The target is a sporulation protein from Bacillaceae: MNQPLLYVREILAGHTESKFGKEIYSKLTNSGHDTEEYFVRSLSGEEMYYLNSILAEAIDYANQEKDDERSRQLNAVYELLTI

The starting antibody Fv is: VH: EVQLVESGGGLVKPGGSLRLSCAASGFTVSIYWTNWVRQAPGKGLEWVGRIKSRLHRKPTDYAAPVKGRFTISRDDSKNTLYLQMNSLKSEDTAVYYCTTVEIHPDDGTIASYWGQGTLVTVSS VL: QSVLTQPPSVSGAPGQRVTISCTGSSSLADDQSILYWYQQLPGTAPKLIIYGASGRESGVPDRFSASKSGPSASLAITGLQAEDEADYYCQSGNLRLPDANVFGTGTKVTVL

Predicted complex (target, then binder):
């Protein structure tokens, strides 16, 4: 699991009480995804919407805290949710 | 409670310009995605464009018929979206809606919210 | 330019079943697209009724159901009632592919 996906896993670990959070976490942890693109392409439409919303808030928070590394790593996945 | 209110519609001549507003409450427009959708009188719904969160490298997308003429923007201090319409044509005559989709974090359900719309008439 | 085609109108007597097809866009075949169905009563904004595989807005009766298979989708209304008389639109929603965000042409449901 590459570094951007490790950052996303950390975020998802806080959302496993929800249906989509649990499903996305399981997809991330149970498969040998080598790239962010392969992971994103494995998601359903609803999972795409859910991940988009939680990453947007997480990145906004990282920027407020001036955590540039965390922001960059989360954005590597976030930008793949659209063209 | 999510609420969207459009304003700024009216009568304008072909080639003219008009700016619509979408005032939002119950969600933060700078983080969530919002769409403009239009409906010509007696016709169907047509997607016009969207504004994504301020975090995206490419913040807006437009339908082909309006690309280059319409611009979607946001004022975060007012929690308000704008649709700037330039070079208006008669085929732009429609009720314009702003609308958003929200995912409830507890159960992952999707909700869609619409304003009541504002009428734009492009006529000589 | 993608277009979702619906029949212009369908009709049925009270208690009957009607179906509304929604076809003609590759966006429906994409595994990451969500299908939405809206009801629009005269003079009002559209209201979401069904989304995705099993999503349903609060207060929408069980007699409304939807299905999607590849490039094809349908909305079914069983036990048709007078209050179901409205315009109905399908919409393909795709976060990743902006050209896939299209509405259907609309269907007027008439209750005889």
């Amino acid at each position: 699991m590459n570094q951007p996906l490790l950052y996303v896993r950390e975020i998802l670990a806080g959302h496993t009480e929800s249906k989509f959070g649990k499903e996305i976490y399981s997809k991330l942890t149970n498969s040998g995804h080598d790239t962010e693109e392969y992971f994103v392409r494995s998601l359903s439409g609803e999972e795409m919407y859910y991940l988009n919303s939680i990453l947007a808030e997480a990145i906004d928070y990282a920027n407020q805290e001036k955590d540039d590394e965390r922001s960059r790593q989360l954005n590597a996945v976030y930008e793949l949710l659209t063209i | 409670e999510v609420q969207l209110v459009e304003s700024g519609g009216g009568l304008v001549k072909p080639g003219g310009s008009l700016r619509l507003s979408c005032a939002a409450s119950g969600f933060t427009v700078s983080i969530y995605w919002t769409n403009w959708v239009r409906q010509a009188p007696g016709k169907g719904l047509e997607w016009v464009g969207r504004i994504k969160s301020r975090l995206h490298r490419k913040p807006t997308d437009y339908a082909a018929p309006v690309k280059g003429r319409f611009t979607i923007s946001r004022d975060d201090s007012k929690n308000t979206l704008y649709l700037q319409m330039n070079s208006l044509k008669s085929e732009d005559t429609a009720v314009y809606y702003c609308t958003t989709v929200e995912i409830h974090p507890d159960d992952g359900t999707i909700a869609s919210y619409w304003g009541q719309g504002t009428l734009v008439t492009v006529s000589s | 330019q993608s277009v979702l085609t619906q029949p212009p109108s369908v009709s049925g007597a009270p208690g009957q079943r009607v179906t509304i097809s929604c076809t003609g866009s590759s966006s429906l075949a994409d595994d990451q697209s969500i299908l939405y169905w809206y009801q629009q009563l005269p003079g009002t904004a559209p209201k979401l009724i069904i989304y995705g595989a099993s999503g349903r807005e609060s207060g929408v009766p069980d007699r409304f159901s939807a299905s999607k298979s590849g490039p094809s989708a349908s909305l079914a209304i069983t036990g048709l009632q007078a209050e179901d008389e409205a315009d109905y639109y399908c919409q393909s929603g795709n976060l990743r592919l902006p050209d896939a965000n299209v509405f259907g042409t609309g269907t007027k449901v008439t209750v005889l």

Binder residues are marked HC (heavy chain) or LC (light chain) and numbered sequentially along each chain; unmarked residues belong to the target. Every structure here is a model, and every outcome comes from a predicted interface score rather than a measurement.

The site is mostly helical, combining the stretch from V40 to N63, the tail from Y78 to I83, and a patch around F20. Initially, CDR-H2 meets D60 and Y78, CDR-H3 rests on Y49 and Y50, and the LC loops reach M48, Y49 and the end of the tail.

## Step 1: CDR-H1 and CDR-H2

HC I31N + HC H56E is favored by the calculation and becomes the best design so far. HC H56 hydrogen-bonded only to Y78, whereas glutamate bonds to N52, Y78 and T82, all able to donate to its carboxylate. HC N31 largely gives up the packing on D60. The wider network plausibly helps, though neither swap is tested alone.

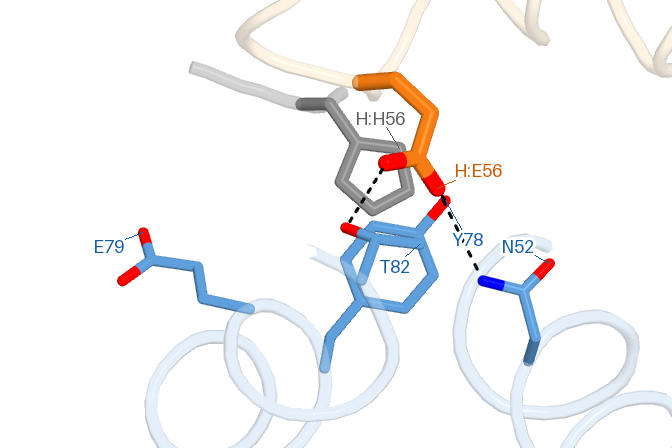
HC H56E beside N52, Y78, E79 and T82, with the old side chain gray, the new orange and target residues blue. The close-ups each come from a single predicted structure, whose polar contacts are dashed; some don't hold up in repeat predictions, and the text doesn't count them.

## Step 2: CDR-L1

With LC I34H, predicted affinity falls sharply, and the swap is dropped. Isoleucine packed against G45, E46 and Y49; the variant cannot be placed with confidence. A polar ring may fit this close surface poorly.

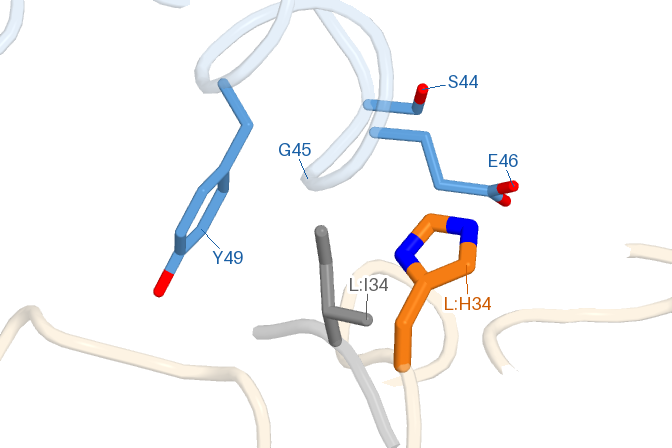
LC I34H laid onto the earlier pose, near G45, E46 and Y49.

## Step 3: Three loops

HC R57N + HC D107Q + LC S54E underperforms in silico and is set aside. HC N57 trades packing on E79 for a hydrogen bond, LC E54 gains a salt bridge to K19, and HC Q107 makes no lasting contact. Meanwhile HC I103 leaves Y50, so the new polar links may come at a cost in packing.

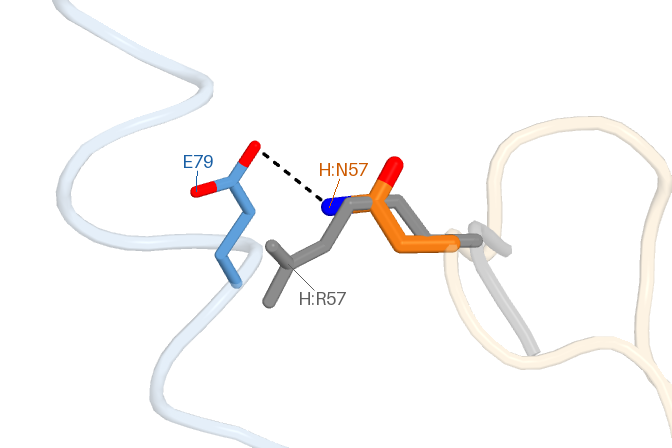
HC R57N next to E79.

## Step 4: CDR-H1 and both CDR3 loops

HC W33Q + HC G108F + LC L95S is inferior by the score and is not kept. The pose shifts, and HC F108 settles against F20, E46 and Y49. However, HC W33's packing on T82 disappears, as does LC L95's on M48, Y49 and N52. One new ring apparently cannot offset two lost hydrophobic side chains.

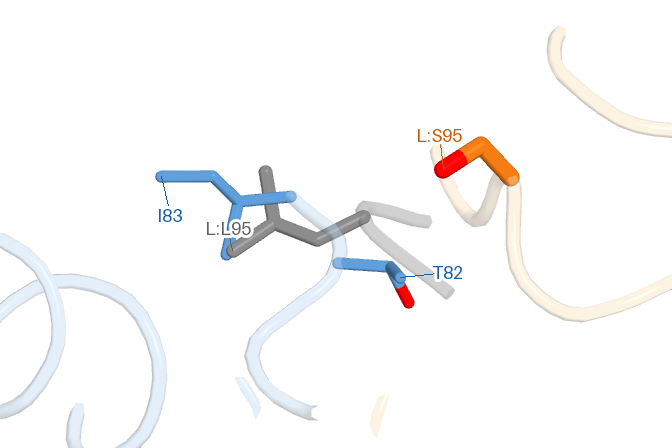
LC L95S near T82 and I83, with the old binder laid onto the new pose.

## Step 5: Neighbors in CDR-H2

HC R54H + HC L55R is computed to be unfavorable and is discarded. The salt bridge to D60 passes from HC R54 to HC R55, but leucine's contact with I59 is lost, along with HC E56's bonds to N52 and T82. Moving the charge seems to unsettle the neighboring network.

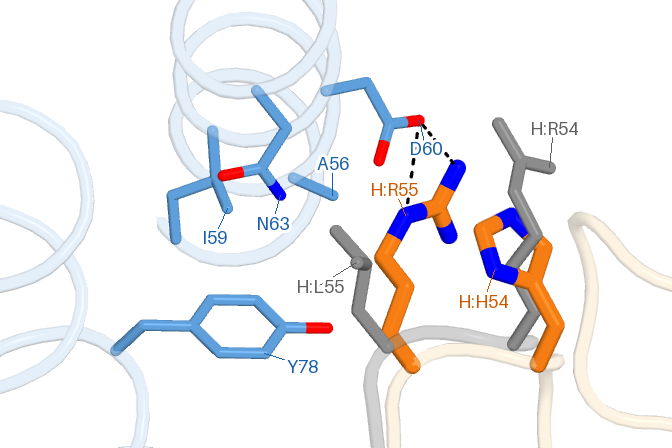
HC R54H + HC L55R near A56, I59, D60 and Y78.

## Step 6: CDR-H3 and CDR-L1

Predicted affinity falls with HC G108R + LC D31E, so neither swap stays. The arginine finds no steady partner. LC E31 loses the backbone hydrogen bond that aspartate made with G45, and HC I103 comes off Y50 and S53. The longer side chains appear to offer nothing in return.

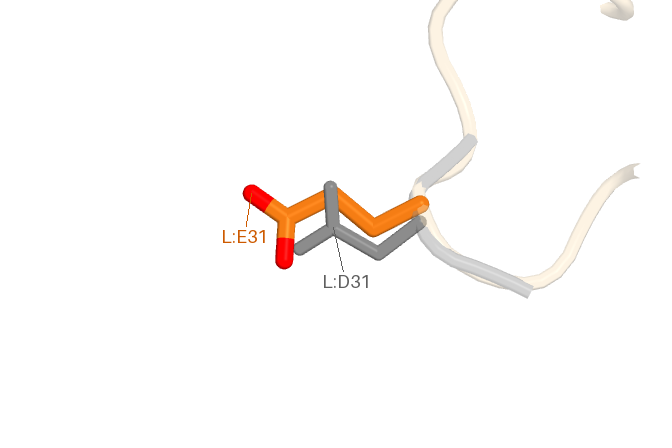
LC D31E, with no target residue close enough to draw.

## Step 7: CDR-L3

LC L95S alone is strongly disfavored by the calculation and is dropped. Leucine lay against M48, Y49 and N52; with serine, no reliable pose emerges. This isolated swap suggests that a small polar group cannot replace the hydrophobic bulk here.

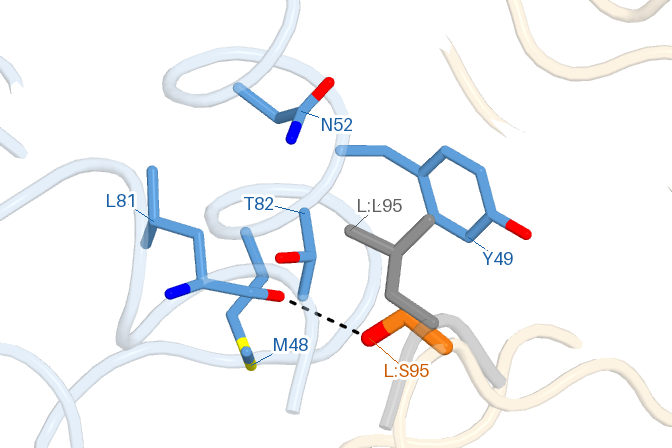
LC L95S with M48, Y49, N52, L81 and T82.

## Step 8: CDR-H3

HC V101I outperforms in silico and is carried forward. Valine had no steady contact in the best design so far, while isoleucine packs on Y49 and makes a backbone hydrogen bond to it. HC W33 also gains contacts with Y49 and N52. One extra carbon seems to seat this region more snugly.

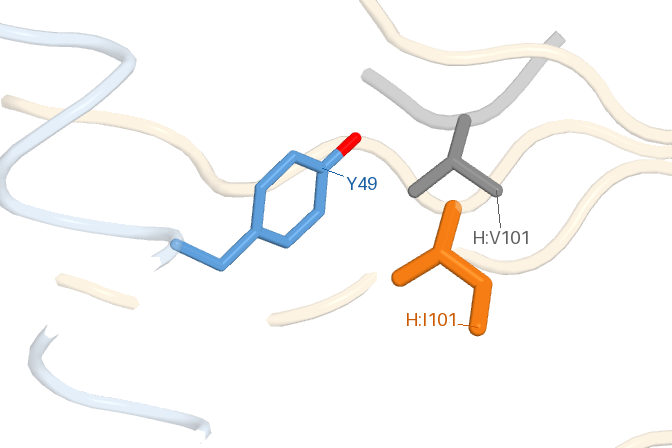
HC V101I beside Y49.

## Step 9: Along CDR-H2

HC S53R + HC L55K + HC R57S is far inferior by the score and is rejected. HC R53 gains hydrogen bonds to N52, but HC K55 abandons A56, I59 and Y78, and HC S57 forfeits a salt bridge to E79. HC W33 also loses packing on Y49 and N52, perhaps crowded by the incoming arginine.

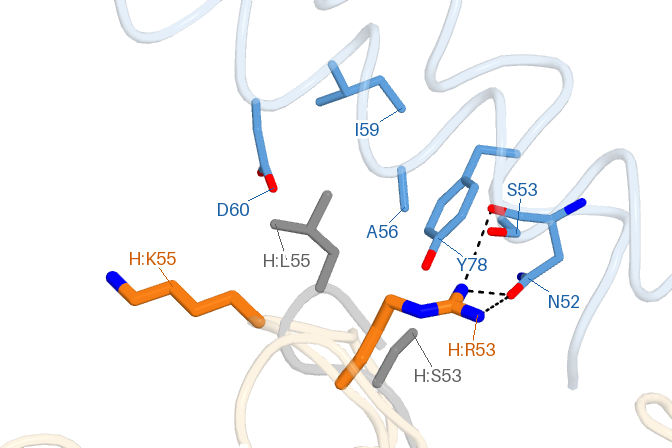
HC S53R + HC L55K near N52, A56, I59 and Y78.

## Step 10: CDR-L1 and CDR-L3

LC I34V + LC R96K is disfavored by the calculation and is not retained. Valine keeps G45 and E46 and adds Y49. Lysine preserves arginine's hydrogen bond to the L80 backbone but loses hold of I83, possibly because it offers fewer donor sites than a guanidinium group. HC W33 again loses Y49 and N52.

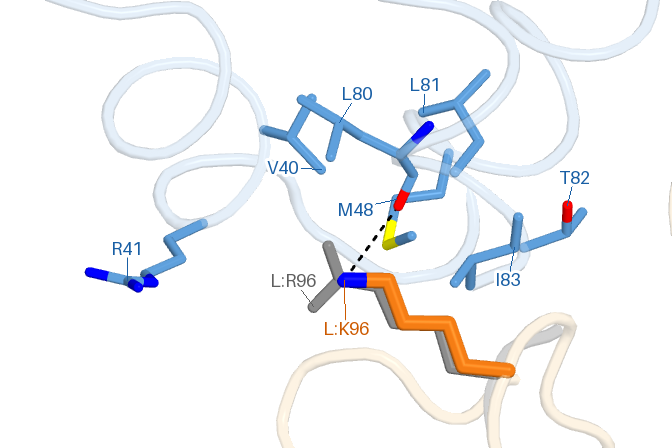
LC R96K among M48, L80, L81, T82 and I83.

## Step 11: CDR-H2

HC K58S sends predicted affinity steeply down and is discarded. Neither lysine nor serine steadily touches the target, so direct contacts do not explain this. HC W33's loss of Y49 and N52 hints at an indirect effect.

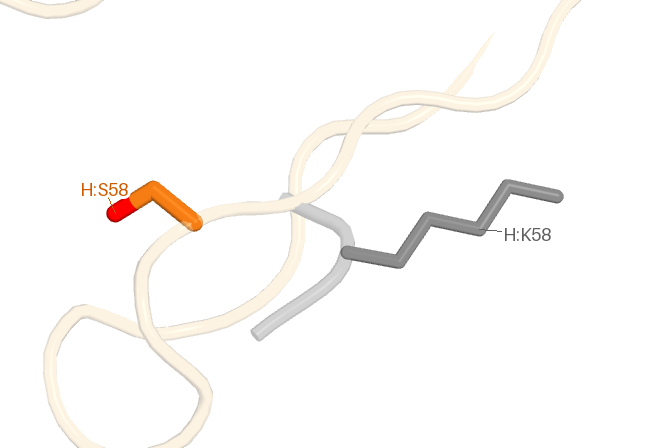
HC K58S, with the old binder laid onto the new pose and no target residue close enough to draw.

## Step 12: Two HC loops and the LC framework

HC E56Y + HC D107N + LC Y51M is computed to be favorable and becomes the best design so far. HC Y56 keeps a hydrogen bond to N52, bonds to the Y78 backbone, and packs more widely, across N52, Y78, E79 and T82. LC M51 exchanges tyrosine's contact with F20 for E46 and Y49, while HC N107 stays peripheral. Broader packing probably helps, but the credit cannot be divided.

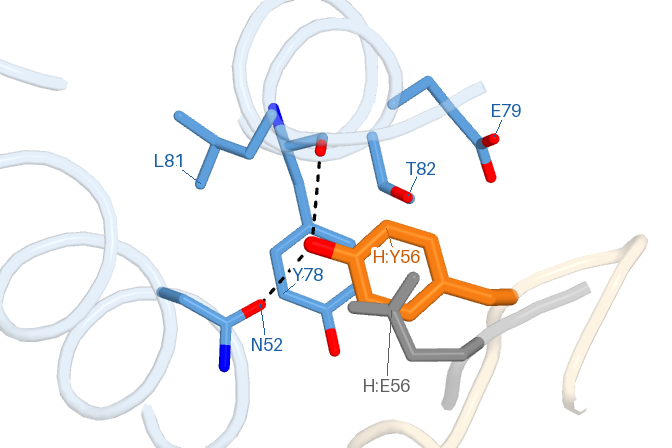
HC E56Y against N52, Y78, E79 and T82.

## Step 13: CDR-H2 and CDR-L3

HC S53R + HC L55I + LC L95E underperforms in silico and is left behind. HC R53 keeps serine's hydrogen bond to N52 but not to Y78, and HC I55 only grazes I59. LC E95 contacts T82 and I83 instead of M48 and Y49, while HC Y32 and HC W33 also leave Y49. Uncovering that ring is a likely cost.

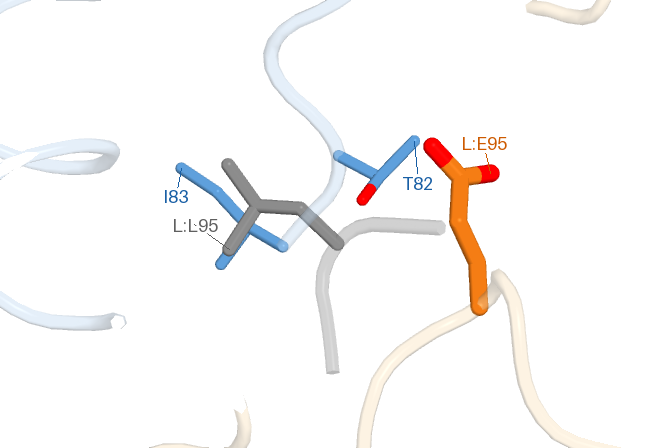
LC L95E near T82 and I83, with the old binder laid onto the new pose.

## Step 14: CDR-L3

LC R96M is computed to be highly unfavorable and is dropped. Methionine still packs on M48 and I83 and removes a positive charge near R41, but loses T82 and the hydrogen bond to the L80 backbone. Arginine's grip on the tail seems to outweigh any repulsion.

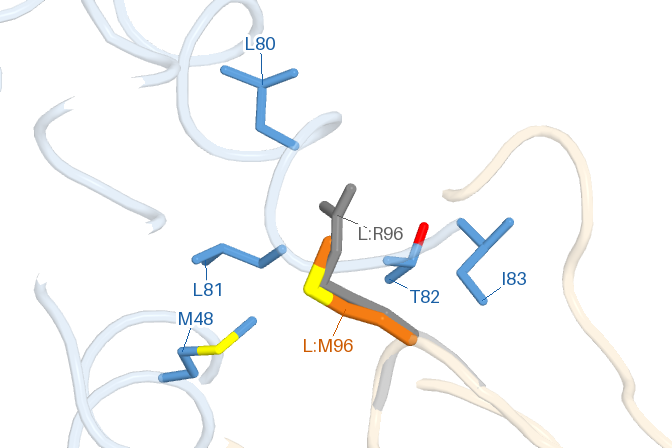
LC R96M with M48, L80, T82 and I83.

## Step 15: CDR-H3

Predicted affinity declines with HC I103V, so isoleucine stays. Valine retains Y49 and Y50 but no longer reaches F20. Spanning all three aromatic rings probably requires the extra carbon.

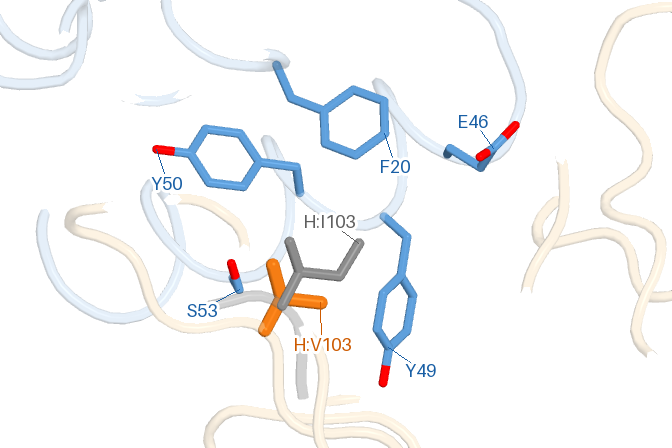
HC I103V near F20, Y49 and Y50.

## Step 16: LC framework and CDR-L2

LC M51Y + LC G55S is inferior by the score and is set aside. The restored tyrosine loses methionine's packing on E46 and Y49, and serine, replacing a glycine that brushed K19, finds no lasting partner. Flexible methionine may fit better, although the second swap clouds the comparison.

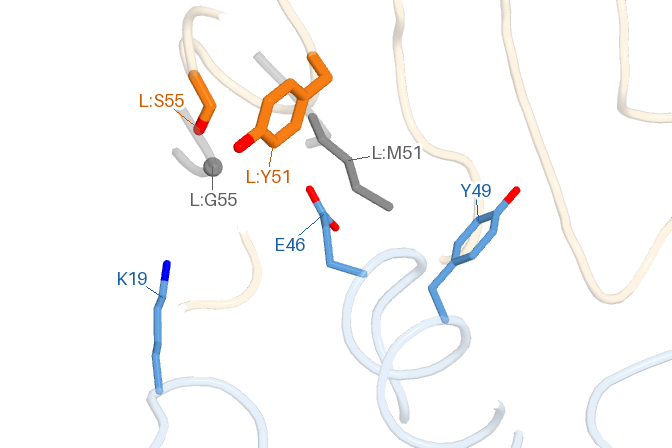
LC M51Y + LC G55S near K19, E46 and Y49.

## Step 17: Three loops

HC W33Y + HC Y56F + LC G55L is heavily disfavored by the calculation and is not kept. HC Y33 only skims Y49, N52 and T82, which tryptophan packed against. HC F56 still packs on the tail but, lacking a hydroxyl, loses the hydrogen bonds to N52 and Y78. LC L55's new contact with F20 apparently cannot compensate.

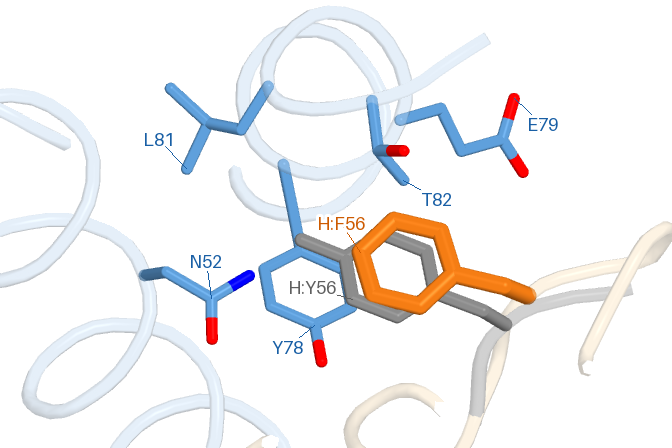
HC Y56F beside N52, Y78, E79 and T82.

## What the target wants

The best design overall comes from step 12 and carries HC I31N + HC H56Y + HC V101I + HC D107N + LC Y51M. It is far superior to the start by the score, with a confidently predicted interface.

Its sequence is: VH: EVQLVESGGGLVKPGGSLRLSCAASGFTVSNYWTNWVRQAPGKGLEWVGRIKSRLYRKPTDYAAPVKGRFTISRDDSKNTLYLQMNSLKSEDTAVYYCTTIEIHPDNGTIASYWGQGTLVTVSS VL: QSVLTQPPSVSGAPGQRVTISCTGSSSLADDQSILYWYQQLPGTAPKLIIMGASGRESGVPDRFSASKSGPSASLAITGLQAEDEADYYCQSGNLRLPDANVFGTGTKVTVL

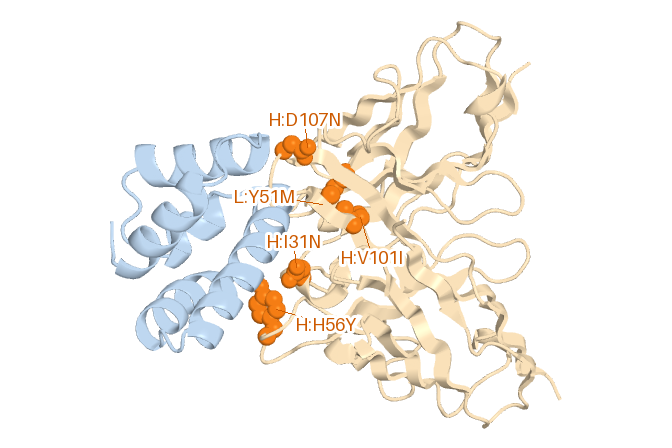
The final complex, with the target pale blue, the binder pale orange and side chains that differ from the start as orange spheres.

The predictions favor surrounding Y49 with hydrophobic side chains. Single swaps support isoleucine at HC 101, HC 103 and LC 34 and leucine at LC 95, which together also cover F20, E46, M48 and Y50. HC W33 and LC M51 join this cluster, though their evidence comes from combined swaps.

Around N52 and the tail, the models favor packing paired with hydrogen bonding, as supplied by HC W33, HC Y56 and LC R96, with small HC S53 alongside. Near I59 and D60, they favor keeping HC L55 for packing and HC R54 for the salt bridge.

They disfavor polar replacements at LC 34 and LC 95, shortening HC I103, and removing the hydrogen-bond donors of LC R96. Combinations that add polar links while giving up packing tend to lose, and even HC K58, with no steady target contact, is best retained according to the calculation.